A methionine lay amid the helical binding site on ClpS, the ATP-dependent Clp protease adapter from an unclassified Chamaesiphon, with other nonpolar side chains nearby and charged ones flanking them. This surface was the target of an 86-residue minibinder. The structures and binding effects described here, however plausible, were all computed, not measured.

Target sequence: MTYIETIEKRSTSRKLAPNYRVLLHNDDFNSMEHVVQVLVTTIPNMSETSAISVMMEAHKNEMALVIVCNQEHAEHYCDVLKSHGLRSTIEPAE

Starting binder sequence: NKEVIEHIEEVLKVFKSGKFKASDVNELLNTSFGLAFKAYDEDDEIEQEVLISLLKIIRKVKKTKKPPSEEALEAIKNLIKILKAN

Folding the sequences together gives this model.
């Protein structure tokens, strides 16, 4: 690896912008405490109030925005949400 | 709303009695939340803030498993006041 290639890799990784939305879709609200607990424990900086609001918005509007982040993190969060029985998808932010 | 108020008042009675089992209180709160959520979903009779408050209380009771604090009692009283005022 040359010096120039090393600089380019570092610069490229530092300039990545958030480009994916993680969405929560409406599901069976009989497990609403579960939804809130999963959101609070899975999503960085997710407050209890925000998690409840996301859950209620998903119910009322069929989907709600959970977080905007890079593709790797969005895929991870989506997979974790699904592993707990929640319905989630990701989409490009742009 | 009448059913929601009745369940929340029962939670208040349990808190005041001193005979407190977290599982019993959570069951009453979950029932109250289910009724409030149905009313919110169908007719918007219940404000979103009531639902948020109920879930916060449920989570706190489940997490602490301790006798209710004065803050919890005041929160329950405030919820009843809001619901009765419509």
């Amino acid at each position: 690896m040359t010096y120039i290639e090393t600089i380019e890799k570092r610069s490229t990784s530092r300039k990545l912008a958030p480009n994916y939305r993680v969405l929560l879709h409406n599901d069976d609200f009989n497990s609403m405490e579960h939804v809130v607990q999963v959101l609070v424990t899975t999503i960085p900086n997710m407050s209890e109030t925000s998690a409840i609001s996301v859950m209620m918005e998903a119910h009322k509007n069929e989907m709600a925005l959970v977080i905007v982040c890079n593709q790797e993190h969005a895929e991870h969060y989506c997979d974790v949400l699904k592993s707990h029985g929640l319905r989630s998808t990701i989409e490009p932010a742009e | 709303n009448k059913e929601v108020i009745e369940h929340i008042e029962e939670v208040l009675k349990v808190f005041k009695s001193g005979k407190f089992k977290a599982s019993d209180v959570n069951e009453l709160l979950n029932t109250s939340f289910g009724l409030a959520f149905k009313a919110y979903d169908e007719d918007d009779e219940i404000e979103q803030e009531v639902l948020i408050s109920l879930l916060k209380i449920i989570r706190k009771v489940k997490k602490t498993k301790k006798p209710p604090s004065e803050e919890a009692l005041e929160a329950i009283k405030n919820l009843i006041k809001i619901l009765k005022a419509n």

At the start, that methionine, target Met56, touched binder Tyr40, Gln48 and Leu51, and the binder's second and third helices supplied most of the interface. Each variant carried one edit to the binder and was compared with the baseline, the best design up to that point.

Changing aspartate 41 to leucine, in the second helix, was predicted to be tolerated, and the baseline stood. The aspartate had packed against target His59 and hydrogen-bonded to it. Leucine, whose side chain cannot form such a bond, leaned on target Lys60 instead, which suggested that the bond was dispensable.

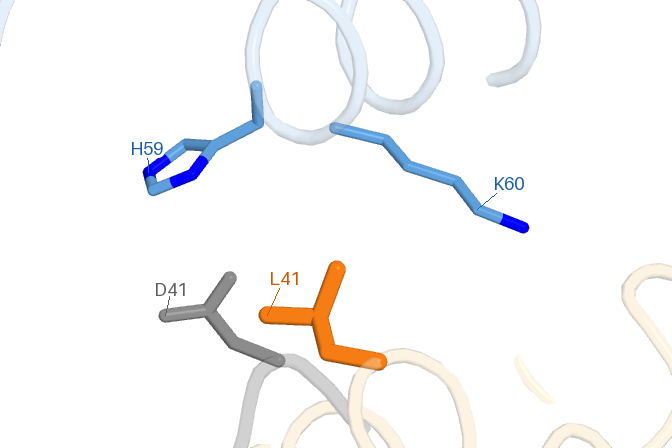
Aspartate 41 to leucine, with the old side chain in gray, the new one in orange, and target His59 and Lys60 in blue. Throughout, dashed lines are the polar contacts of just the one model drawn; some don't hold up in repeat predictions, and the text doesn't count them.

Aspartate 41 to methionine left predicted binding about the same. The flexible side chain reached both His59 and Lys60 of the target but gave up the hydrogen bond, an exchange that brought no net benefit.

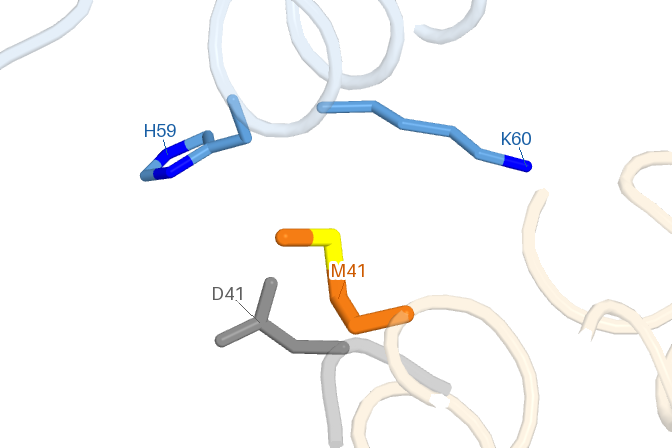
Aspartate 41 to methionine, beside target His59 and Lys60.

In the third helix, isoleucine 52 to arginine was predicted to impair binding. The binder's isoleucine had rested against the target's own Ile52. The variant could not be placed reliably on the target, so its contacts were unknown, although a long, charged side chain may have been a poor match for that nonpolar neighbour.

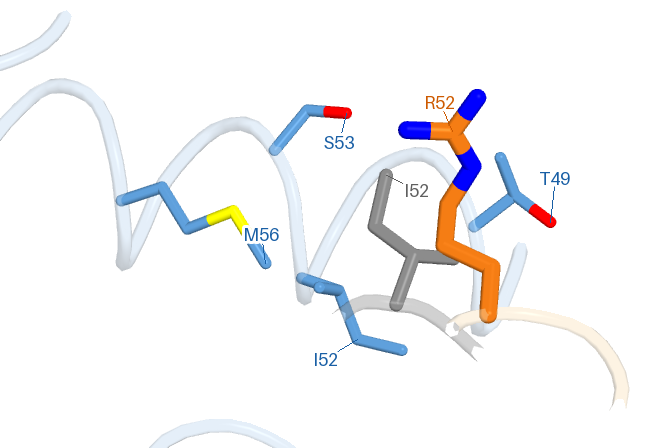
Isoleucine 52 to arginine, with target Thr49, Ile52, Ser53 and Met56.

The edit of aspartate 41 to asparagine was predicted to be neutral. The amide kept the hydrogen bond to target His59 while shedding the charge and the packing against that residue. With leucine and methionine also accepted, this position seemed to ask little of its side chain.

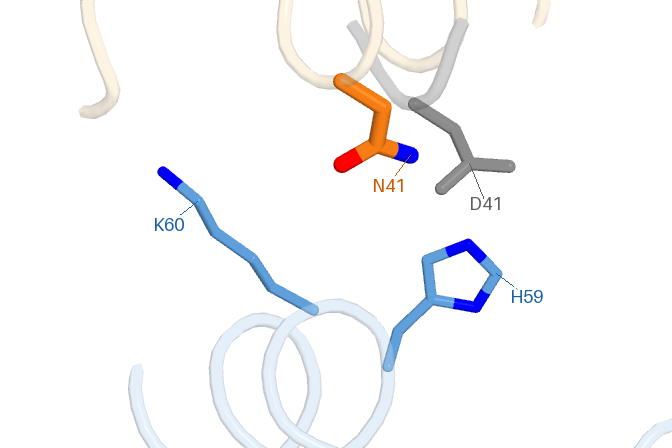
Aspartate 41 to asparagine, near target His59 and Lys60.

Lysine 56 to valine, in the third helix, was predicted to improve binding greatly, and this variant became the baseline. Lysine had packed against target Glu48 and hydrogen-bonded to Thr49, whereas valine only grazed those residues and target Ile52. The binder also shifted: its Phe33 reached target Met55, its Ala36 met target Met56, and its Asp43 replaced Asp44 in a salt bridge to target Lys60. Binder Tyr40 lost contact with Lys60, as did binder Gln48 with Met56. Since valine touched so little, the gain may have come from removing a long, polar side chain and letting the helices settle differently.

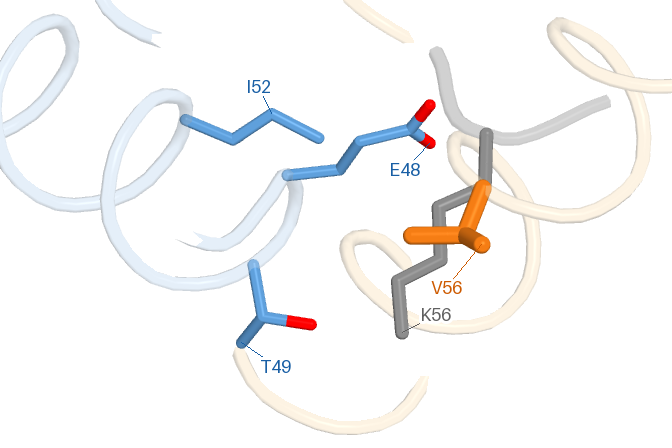
Lysine 56 to valine, with target Glu48, Thr49 and Ile52.

Trimming valine 56 to alanine was predicted to be tolerated, with no gain, so valine stayed. Alanine made the same glancing approach to target Glu48, Thr49 and Ile52. Being small and nonpolar apparently mattered more here than having valine's branched shape.

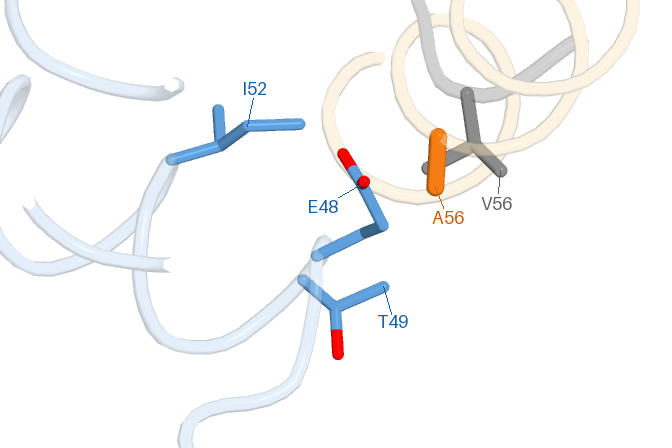
Valine 56 to alanine, beside target Glu48, Thr49 and Ile52.

Phenylalanine 37 to tyrosine, in the second helix, made little difference to predicted binding. In the baseline, the ring lay against target Met32, Met55, Met56 and His59. Tyrosine kept all but Met55, and binder Phe33 gained contact with target Val36, but the added hydroxyl found no hydrogen-bond partner on the target.

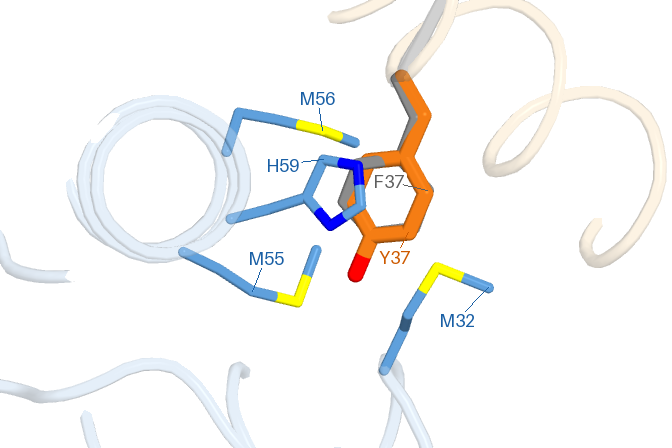
Phenylalanine 37 to tyrosine, among target Met32, Met55, Met56 and His59.

Changing isoleucine 52 to histidine was predicted to be severely damaging. In this baseline the isoleucine packed against target Thr49, while histidine touched target Thr49, Ile52 and Ser53. Wider contact was therefore no guarantee of a better fit. As with arginine, the cost may have lain in putting a polar group where a hydrocarbon suited the surface.

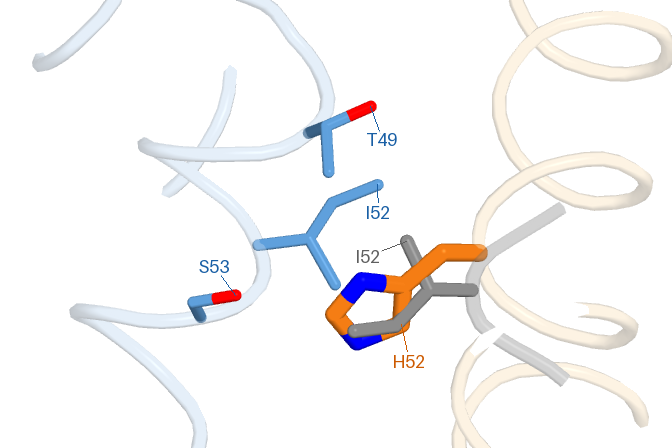
Isoleucine 52 to histidine, with target Thr49, Ile52 and Ser53.

Leucine 55 to methionine, in the third helix, was predicted to impair binding. Both side chains rested on target Ile52, and binder Tyr40 even regained contact with target Lys60, so the contacts did not explain the loss. Possibly the branched, less flexible leucine fitted more snugly.

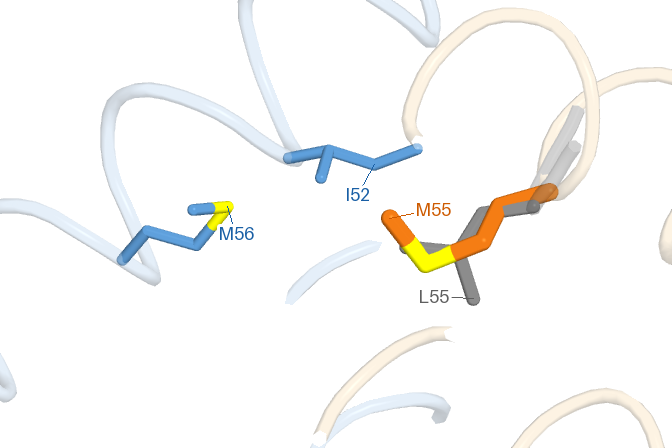
Leucine 55 to methionine, near target Ile52 and Met56.

A turn further along that helix, arginine 59 to histidine was predicted to be damaging. Arginine had formed salt bridges with target Glu33 and Glu48 while packing against Glu33 and Val36. Histidine, shorter and mostly uncharged, touched target Met32 and Glu33 and made neither bridge. Binder Lys62 paired with Glu33 instead, which apparently did not make up the difference.

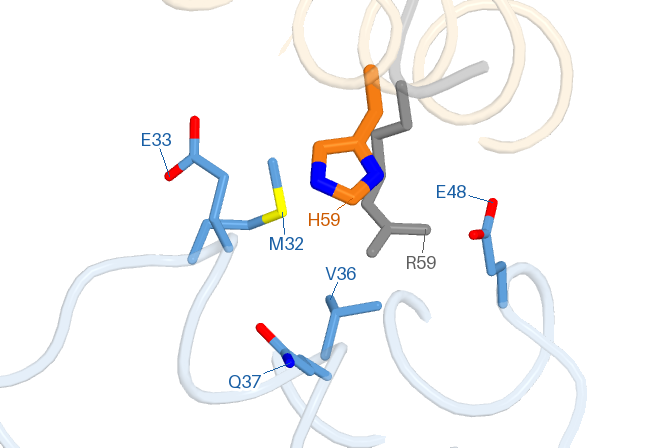
Arginine 59 to histidine, with target Met32, Glu33, Val36, Gln37 and Glu48.

Enlarging phenylalanine 37 to tryptophan was predicted to be tolerated, and the baseline was unchanged. Like tyrosine, tryptophan held on to target Met32, Met56 and His59 and lost Met55, while binder Phe33 picked up target Val36. Extra aromatic surface seemed to offer nothing here.

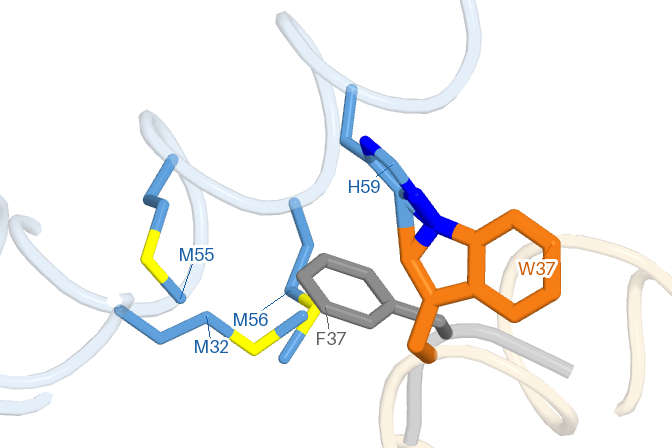
Phenylalanine 37 to tryptophan, among target Met32, Met55, Met56 and His59.

Phenylalanine 33 to tyrosine, in the second helix, was predicted to be highly advantageous and was carried forward. Phenylalanine had lain against target Met32, Met55 and Met56. Tyrosine kept Met32 and Met55, traded Met56 for target Glu33 and Val36, and hydrogen-bonded to Glu33. It probably suited this boundary between nonpolar and charged surface because its ring could cover the methionines while its hydroxyl met the carboxylate. Elsewhere, binder Phe37 and Tyr40 gained packing against target Lys60, binder Asp41 made a backbone hydrogen bond with that lysine, and binder Ala36 left Met56.

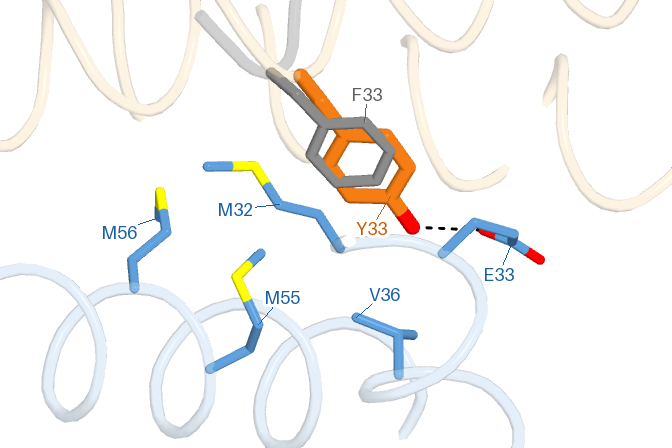
Phenylalanine 33 to tyrosine, with target Met32, Glu33, Val36, Met55 and Met56.

On this new baseline, valine 56 to asparagine was predicted to impair binding sharply. Where valine had only brushed the target, asparagine hydrogen-bonded to target Thr49, as the starting lysine had. The bond may not have repaid the cost of drawing a polar side chain out of water.

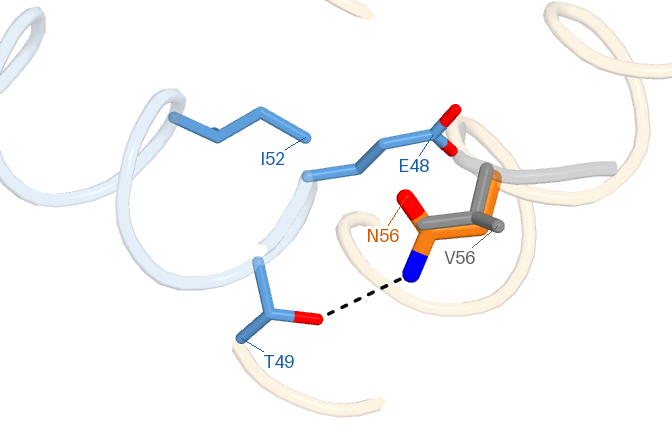
Valine 56 to asparagine, beside target Glu48, Thr49 and Ile52.

Valine 56 to tyrosine was predicted to be very damaging. The ring packed against target Glu48, and contacts changed across the interface. Binder Tyr33 and Ala36 gained target Met56 and binder Tyr40 hydrogen-bonded to target Ser53, but Tyr33 lost target Val36, and binder Phe37 and Tyr40 lost target Lys60. Bulk at position 56 seemed to disturb how the binder sat, consistent with the better showing of valine and alanine.

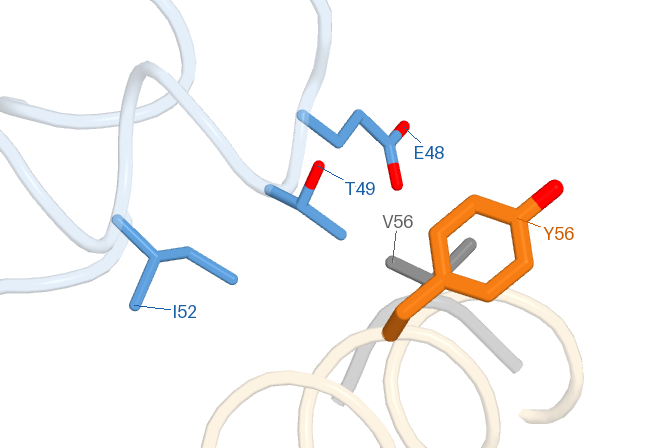
Valine 56 to tyrosine, near target Glu48, Thr49 and Ile52.

Cutting phenylalanine 37 to alanine was predicted to improve binding, and the variant became the baseline. The ring had contacted target Met32, Met56, His59 and Lys60, whereas alanine scarcely reached the methionines and the histidine. Binder Ala36 returned to Met56 as binder Ile52 left it. Binder Tyr40 exchanged its packing against Lys60 for a backbone hydrogen bond, and binder Asp41 lost its own bond to that lysine. Since phenylalanine, tyrosine and tryptophan had fared alike, removing the ring may have let the second helix seat better, though the larger rings were tried before binder Tyr33 was present.

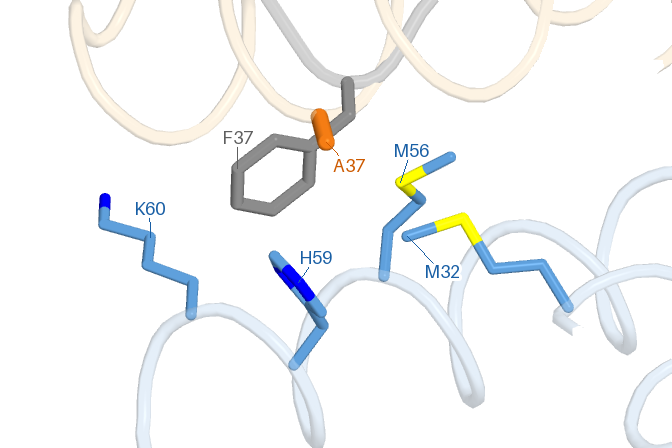
Phenylalanine 37 to alanine, with target Met32, Met56, His59 and Lys60.

The edit of arginine 59 to asparagine was predicted to impair binding. Arginine had bridged target Glu33 and Glu48, packed against Val36 and hydrogen-bonded to Gln37. Asparagine reached only Glu48, with packing and a hydrogen bond. Binder Tyr33 also lost its bond to Glu33, and binder Tyr40 its backbone bond to target Lys60. As in the histidine variant, binder Lys62 paired with Glu33, yet arginine's combined reach and charge appeared hard to replace.

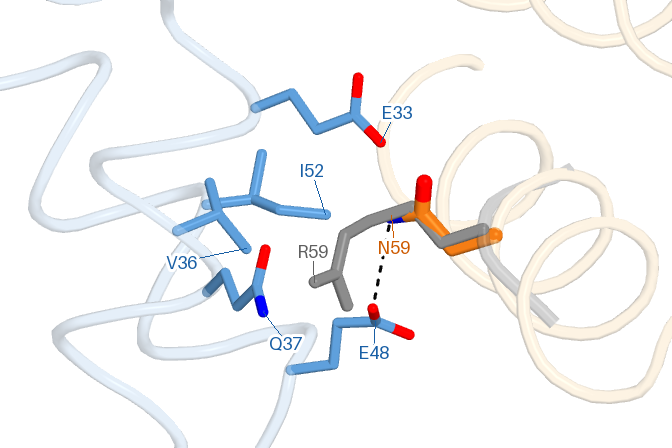
Arginine 59 to asparagine, with target Glu33, Val36, Gln37, Glu48 and Ile52.

The best design overall combined lysine 56 to valine, phenylalanine 33 to tyrosine and phenylalanine 37 to alanine. It was predicted to bind far better than the start, and its interface was modelled with confidence.

Final binder sequence: NKEVIEHIEEVLKVFKSGKFKASDVNELLNTSYGLAAKAYDEDDEIEQEVLISLLVIIRKVKKTKKPPSEEALEAIKNLIKILKAN

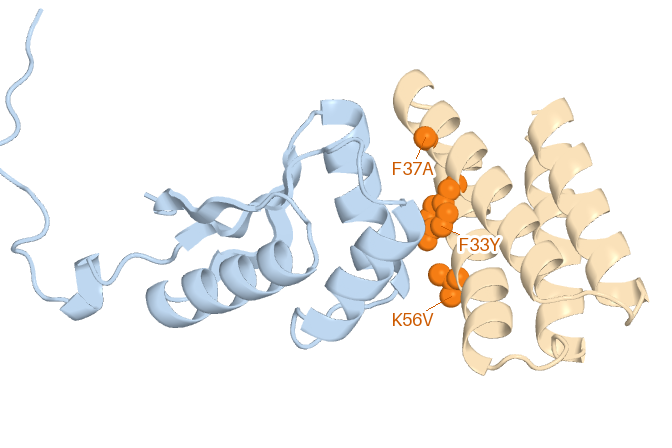
The whole final complex, with the target in pale blue, the binder in pale orange and the side chains that differ from the start as orange spheres.

The predictions favored a binder that covered the target's methionine-rich patch and met the charges around it. At binder position 33 they favored tyrosine, packing against target Met32, Val36 and Met55 while bonding to Glu33, and at position 59 arginine, spanning target Glu33 and Glu48. Branched hydrocarbon side chains, isoleucine at 52 and leucine at 55, suited the surface around target Ile52. In the final model, binder Ala36 and Tyr40 covered target Met56, and binder Asp43 and Lys63 paired with target Lys60 and Glu48 respectively, although no variant tested those positions.

Elsewhere the predictions favored leaving room, with valine or alanine at binder position 56 and alanine at 37, while position 41 accepted every side chain tried. They argued against polar or bulky residues at 56, arginine or histidine at 52, methionine at 55, and shorter, uncharged replacements for the arginine at 59.